User: The target is the curli assembly protein CsgC from Siccibacter turicensis, and the binder is a nanobody.

Target sequence: MPGWMLLAALASQISFHASQQGTAYILRPEVVVARNCRCGVMLEVIRHGQGGEIHSRQQRQLLLYAQRPQTLAQLRLTLEAHDDARVIVTVSDGESINIINEWRPTRPDGSAPARDKL

Starting nanobody: QVQLVESGGGVVQPGRSLRLSCAASGFTVSTSLMGWYRQAPGKQRELVAYIIWDDGLTRYADSVKGRFTISRDNSKNTMYLQMNSLKPEDTAVYYCARIGPGSDRDDYWGQGTQVTVSS

This is the structural model for those sequences.
């Protein structure tokens, strides 16, 4: 077990738990904060498909408890071939917690995030 | 290797403007989520703005909305932060960062460029 993994249990982070059945994705963004906070949470969903771009943004304050995984939302995304999506989550208390992360789907047609092509 | 280099910081009077640059190399910028952060003395680092490179969508912290503009130049793999109507509370070291996918937080940080707003 690398030492980084032990230290990561103390750090704030955002992760995404996703499941996929065909073109449907169930996505559960999750946060673990290093210390208790009243944090601002922003959730953005950006989709490109036939008919253009659809953008949904939600922002709220939440009480988050140190070292306890907390699910921020449950999203269902149905993506047709060539559709694209991003889910961006920001969590901030304006002080020591200021984190952001992004989820993108893995496509059945072999499309991949750019890092797979580097 | 991945490299992010900030430039454009300096000392200016309140009400003036600066433009910061962030030159990126060593990764595919066109599909990246990129951001600017700042850290004032004695304070925590805070997200200032971010840009989704491929579609150009931008977001800003409330404290800088209407005064700062993030932008990019695809031909130079460079992100900018135009900072107008600068105030003393904008004094900080400004960092550019690539924000990673999945469970990662920010992957890479620049070295920072100092911005000081004082009379």
């Amino acid at each position: 077990m690398p030492g980084w993994m032990l230290l990561a249990a103390l750090a704030s982070q955002i992760s995404f738990h996703a499941s996929q059945q065909g073109t449907a994705y169930i996505l559960r963004p999750e946060v673990v904060v290093a210390r208790n906070c009243r944090c601002g949470v922003m959730l953005e969903v950006i989709r490109h498909g036939q008919g253009g771009e659809i953008h949904s943004r939600q922002q709220r304050q939440l009480l988050l408890y140190a070292q306890r995984p907390q699910t921020l939302a449950q999203l269902r995304l149905t993506l047709e071939a060539h559709d694209d999506a991003r889910v961006i989550v920001t969590v901030s208390d304006g002080e020591s917690i200021n984190i952001i992360n992004e989820w993108r789907p893995t496509r059945p047609d072999g499309s991949a995030p750019a890092r797979d092509k580097l | 290797q991945v490299q992010l280099v900030e430039s454009g910081g300096g000392v200016v009077q309140p009400g003036r403007s600066l433009r910061l640059s962030c030159a990126a190399s060593g990764f595919t910028v066109s599909t990246s989520l990129m951001g600017w952060y700042r850290q004032a003395p004695g304070k925590q680092r805070e997200l200032v703005a971010y840009i989704i490179w491929d579609d150009g969508l931008t977001r800003y912290a409330d404290s800088v909305k209407g005064r700062f503009t993030i932008s990019r130049d695809n031909s130079k793999n460079t992100m900018y932060l135009q900072m107008n109507s600068l105030k003393p509370e904008d004094t900080a070291v400004y960092y550019c960062a690539r924000i990673g996918p999945g469970s990662d937080r920010d992957d890479y940080w620049g070295q920072g460029t100092q911005v000081t707003v004082s009379s």

Where do they meet?

Reply: Mainly on the target's β-strands, where Ile88 and Ile100 lie among charged residues such as Glu44, Arg86 and Glu102. All structures and binding outcomes here are computed, not measured. Numbering runs sequentially along each chain, without an antibody scheme.

User: The nanobody's Phe27 in CDR1 and Arg98 in CDR3 have no steady target contact. How does Phe27→Met/Arg98→Glu rate?

Reply: Very harmful, most likely, so the start remains the working design. No reliable pose emerges. Contacts don't explain this, though the charge reversal might disturb CDR3.

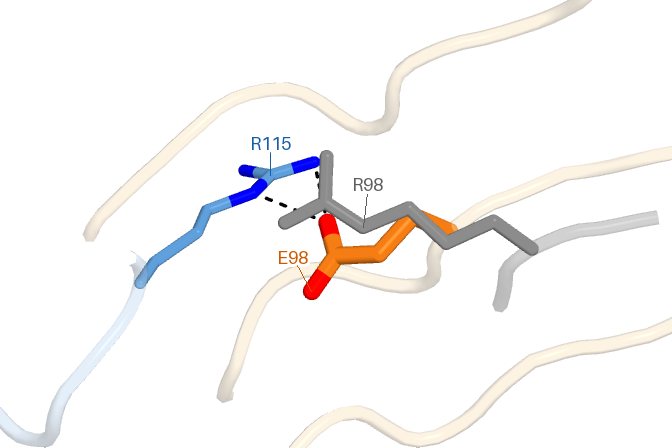
Arg98→Glu near target Arg115, with the old side chain gray, the new one orange and target residues blue. Here and below, any dashes link polar atoms that lie close in one sampled model; the text follows the consensus of the predictions, so the two can differ.

User: Does Asp106→Thr, at a CDR3 position with no steady contact, hurt binding?

Reply: No, predicted binding is essentially unchanged, and Asp106 stays. Threonine doesn't engage the target either.

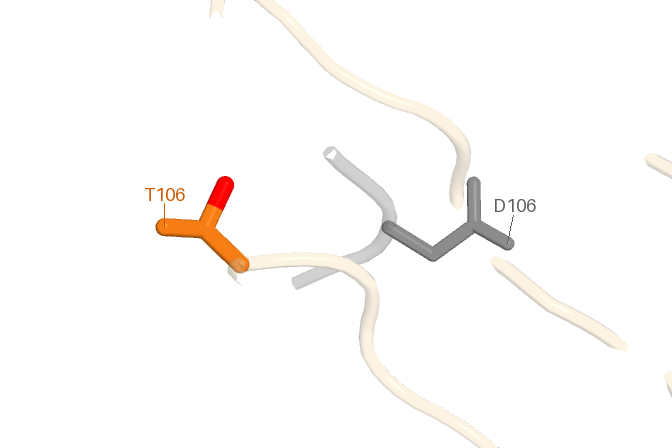
Asp106→Thr, with the old binder overlaid on the new pose and no target residue within range.

User: Trp53 in CDR2 also lacks a steady partner. Would binding be better or worse after Trp53→Pro?

Reply: Better, by prediction, making this the working design. The pose shifts, and proline replaces binder Ile52 against target Arg86. Binder Asp55 gains a hydrogen bond to target His55, and binder Pro101 meets target Arg104. Proline may shape the loop favorably, despite binder Asp54 approaching the like-charged target Glu53.

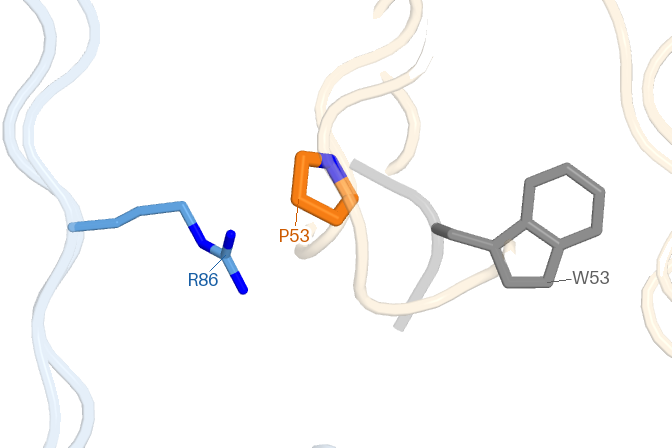
Trp53→Pro beside target Arg86.

User: In CDR1, Phe27 grazes target Leu118, while Thr31 has a backbone hydrogen bond to target Arg86 and rests against Asp116. Is it correct that Phe27→Pro/Thr31→Gln outperforms the working design?

Reply: Correct, as modelled, and both swaps carry forward. Gln31 keeps the backbone bond, and Pro27 has no steady contact. In the shifted pose, binder Arg59 meets target Arg57, while binder Asp54 and Pro101 lose target Arg115 and Arg104, respectively. A reshaped CDR1 may be responsible.

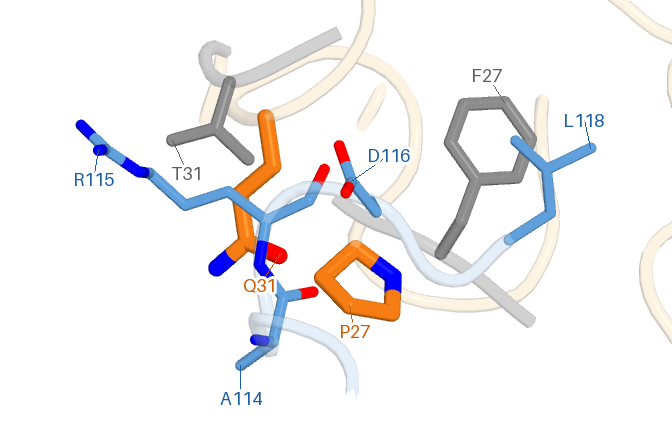
Phe27→Pro/Thr31→Gln with target Ala114, Arg115, Asp116 and Leu118.

User: Ile99 in CDR3 lies against target Ile100. Would Ile99→Tyr make a stronger or weaker candidate?

Reply: Much weaker, the prediction suggests, so Ile99 stays. No convincing complex forms, perhaps because tyrosine is too bulky for this hydrophobic contact.

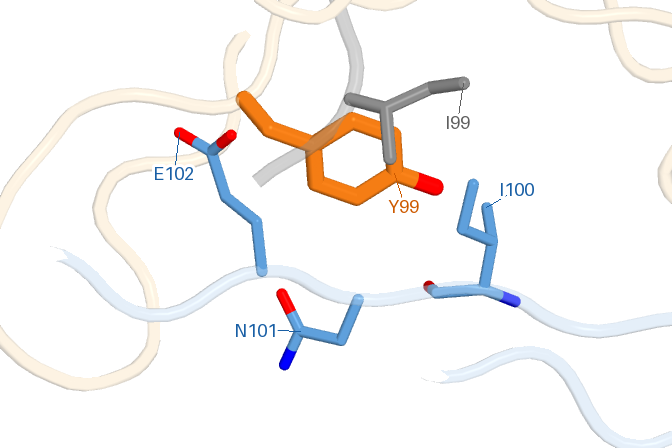
Ile99→Tyr with target Ile100, Asn101 and Glu102.

User: Ser32 in CDR1 brushes target Arg115. In CDR2, Tyr50 covers target Thr90 and Ile100, while Asp54 touches target Ile46, hydrogen-bonds to His48 and salt-bridges Arg86. Is the binder worse after Ser32→Ala/Tyr50→Phe/Asp54→Leu?

Reply: Yes, it is predicted to bind far worse and is dropped. It finds no dependable pose. Losing aspartate's polar bonds is a plausible cause, but no swap is isolated.

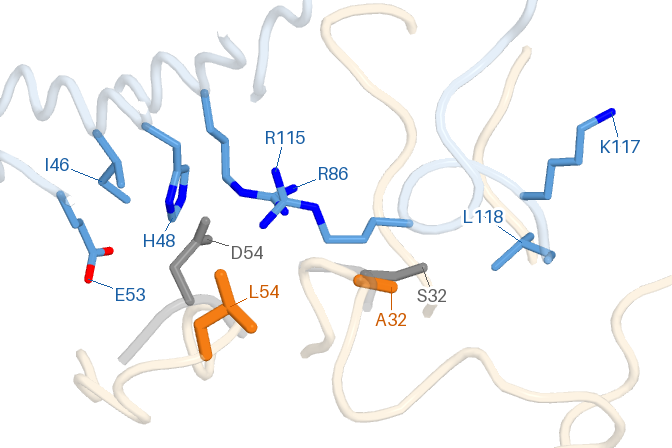
Ser32→Ala/Asp54→Leu overlaid on the earlier pose, near target Ile46, His48, Arg86 and Arg115.

User: Thr28 in CDR1 has no steady partner, while Arg59 in CDR2 salt-bridges target Glu44 and leans on Met42 and Arg57. How would you rate Thr28→Glu/Arg59→Ala?

Reply: Harmful, most likely, so neither is kept. The pose shifts, Glu28 finds no partner and Ala59 only grazes target Arg57. The missing salt bridge may account for it.

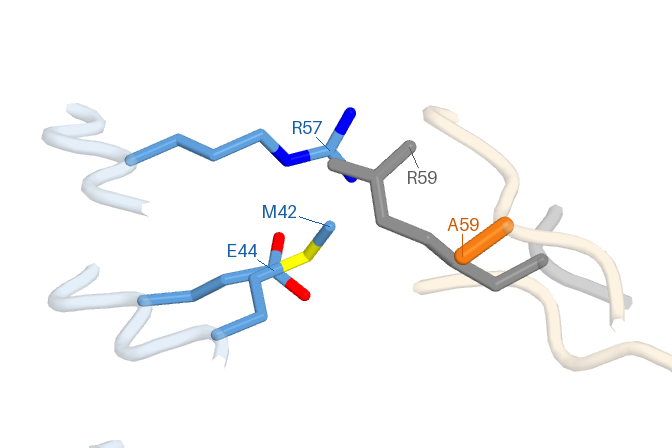
Arg59→Ala with target Met42, Glu44 and Arg57.

User: Pro27 makes no steady contact. Does reverting it alone, Pro27→Phe, hurt?

Reply: Yes, it hurts predicted binding, so proline stays. Phenylalanine skims target Leu118, and binder Pro101 regains target Arg104. Those gains don't explain the decline, which might reflect loop shape.

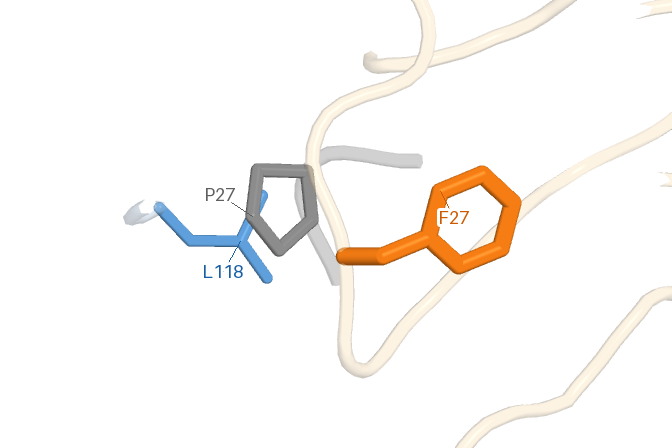
Pro27→Phe near target Leu118.

User: Asp55 in CDR2 hydrogen-bonds to target His55, near Glu53. In CDR3, Pro101 touches target Glu102 and Arg105 has no steady partner. Better or worse after Asp55→Gly/Pro101→Phe/Arg105→Glu?

Reply: Far worse in the prediction, and the working design stands. The binder cannot be placed reliably. A lost hydrogen bond, looser loops or the reversed charge could each contribute.

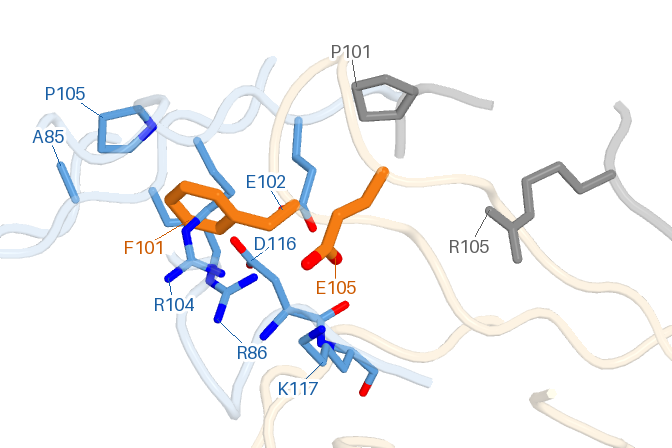
Pro101→Phe/Arg105→Glu overlaid on the earlier pose, near target Arg86, Glu102 and Arg104.

User: Leu57 in CDR2 lightly touches target His55 and Arg57, while Pro27 and CDR3's Asp104 lack steady contacts. Is it fair to say Pro27→Phe/Leu57→Ser/Asp104→Ser outperforms the working design?

Reply: Yes, it is predicted to, and it becomes the working design. Of the new residues, only Ser57 brushes the target, at His55. Binder Pro101 regains target Arg104, and binder Arg59 loses its packing against target Met42 and Arg57. Since Pro27→Phe alone is unfavorable, one or both serines probably supply the gain, though contacts don't show how.

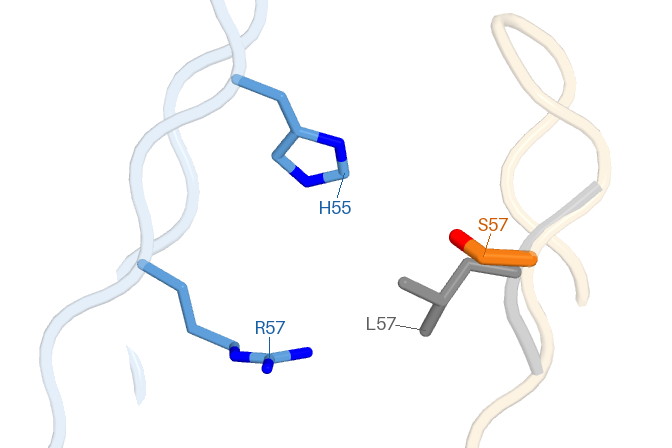
Leu57→Ser with target His55 and Arg57.

User: Asp54 now salt-bridges target Arg86 and Arg115, besides contacting Ile46 and His48. Binder Pro101 rests on target Trp103 and Arg104. Is Asp54→Val/Pro101→Asp a stronger or weaker candidate?

Reply: Much weaker, as computed, and it is set aside. Val54 retains only target Ile46. Asp101 salt-bridges target Arg115, but framework Leu47 loses its backbone pairing with target Asn98. One new bridge apparently cannot repay these losses.

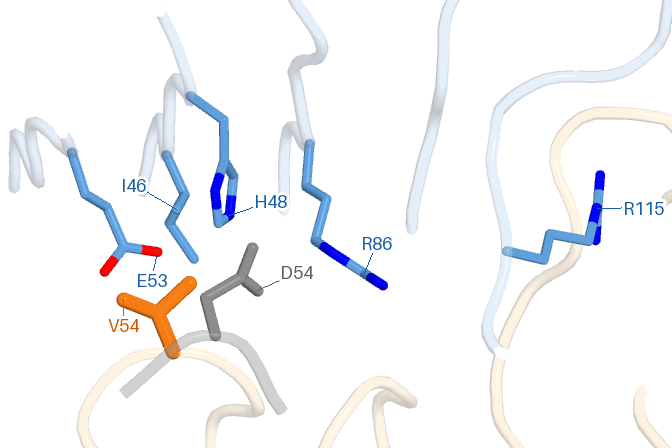
Asp54→Val with target Ile46, His48, Glu53, Arg86 and Arg115.

User: Pro53 sits against target Arg86, Asp54 holds that same network, and Gly100 in CDR3 skims target Asn101 and Glu102. Does Pro53→Val/Asp54→Gly/Gly100→Tyr leave a worse binder?

Reply: Yes, far worse by prediction, so nothing carries forward. No credible pose appears. CDR2 may lose both shape and polar bonds, or tyrosine may crowd the target strand.

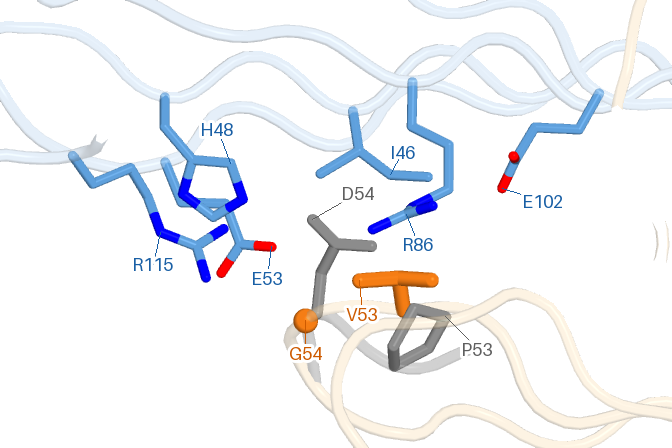
Pro53→Val/Asp54→Gly overlaid on the earlier pose, near target His48, Arg86 and Arg115.

User: Leu33 in CDR1 contacts target Ile88, Ile100 and Glu102. Ile52 in CDR2 meets target Ile88, and Gly102 in CDR3 bonds through its backbone to target Asn101 and Glu102. How does Leu33→Phe/Ile52→Leu/Gly102→Asp rate?

Reply: Harmful, most likely, and it isn't adopted. In a different pose, Phe33 lies along target Ile100, Asn101 and Glu102, Leu52 makes only glancing contacts, and Asp102 hydrogen-bonds to target Gln13. Looser packing on target Ile88 and the lost backbone bonds could both matter.

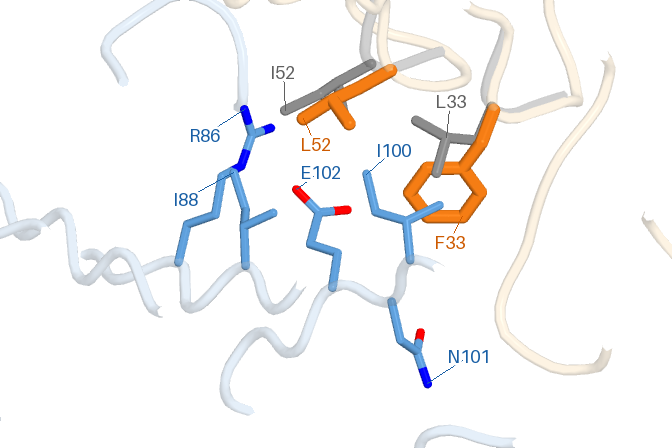
Leu33→Phe/Ile52→Leu near target Ile88, Ile100 and Glu102, with the old binder overlaid on the new pose.

User: Asp106 still has no steady partner. Does Asp106→His hurt?

Reply: No, modelled binding is about the same, and the working design stays. Histidine finds no partner either. Binder Gln31 gains a hydrogen bond to the backbone of target Arg115, without evident benefit.

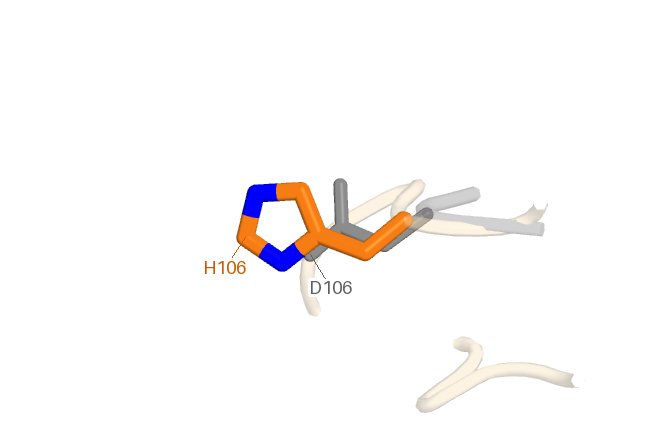
Asp106→His, with no target residue close enough to draw.

User: With Ile52 against target Ile88, Ser57 grazing target His55 and Asp106 unengaged, would binding be better or worse after Ile52→Thr/Ser57→Gly/Asp106→Phe?

Reply: Far worse, according to the prediction, so these are discarded. Thr52 hardly reaches target Ile88, and Gly57 and Phe106 have no steady contacts. Binder Asp54 loses target Ile46, although binder Arg59 and Ser103 pick up target Met42 and Asn101, respectively. Poorer hydrophobic packing by CDR2 is a possible cause.

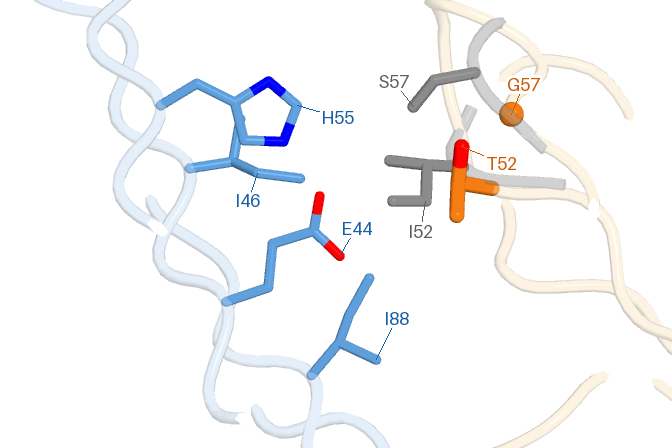
Ile52→Thr/Ser57→Gly with target Glu44, Ile46, His55 and Ile88.

User: Leu33 spans target Ile88, Ile100 and Glu102, and binder Arg59 salt-bridges target Glu44. Is the binder worse after Leu33→Met/Arg59→Gln?

Reply: Yes, it is expected to bind far worse, and both swaps are left out. There is no trustworthy pose. Glutamine cannot form the salt bridge, and flexible methionine may fit less snugly, but their effects can't be separated.

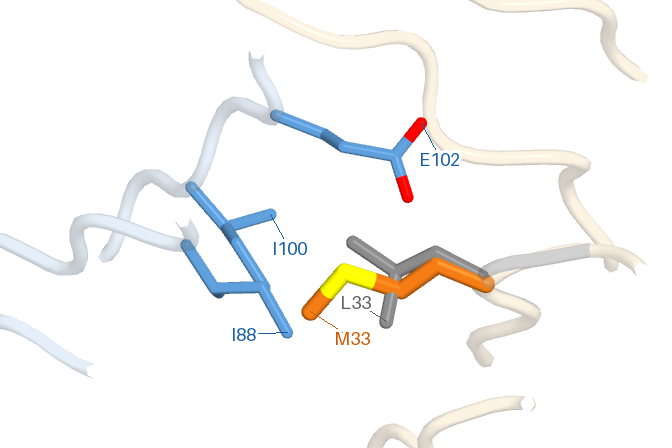
Leu33→Met overlaid on the earlier pose, with target Ile88, Ile100 and Glu102.

User: Which design is best overall?

Reply: The one carrying Thr31→Gln/Trp53→Pro/Leu57→Ser/Asp104→Ser, with position 27 back to phenylalanine. Its predicted binding is far better than the start's, and its interface is modelled with moderate confidence.

Final sequence: QVQLVESGGGVVQPGRSLRLSCAASGFTVSQSLMGWYRQAPGKQRELVAYIIPDDGSTRYADSVKGRFTISRDNSKNTMYLQMNSLKPEDTAVYYCARIGPGSSRDDYWGQGTQVTVSS

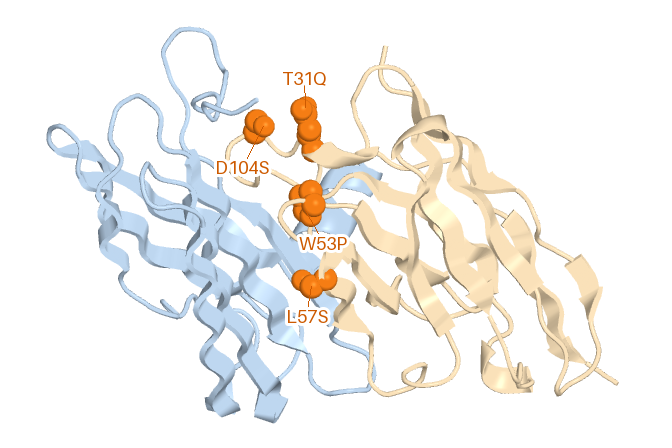
The whole final complex, with the target pale blue, the binder pale orange and side chains that differ from the start as orange spheres.

User: What does this target want from a binder?

Reply: The predictions favor a hydrophobic center, with binder Leu33, Leu47, Tyr50, Ile52 and Ile99 covering the patch around target Ile88 and Ile100. Around it they favor matched polar groups: binder Asp54 for target His48, Arg86 and Arg115, binder Asp55 for target His55, and binder Arg59 for target Glu44. Proline suits binder position 53, while in CDR3, Pro101 rests on target Trp103 and Arg104, and the small Gly102 pairs backbones with target Glu102.

They disfavor tyrosine at binder position 99, and designs that remove the charge at 54 or 59 or alter the aliphatic side chains at 33 and 52, although the evidence for those four positions comes from combined swaps. Position 106, off the interface, tolerates threonine or histidine.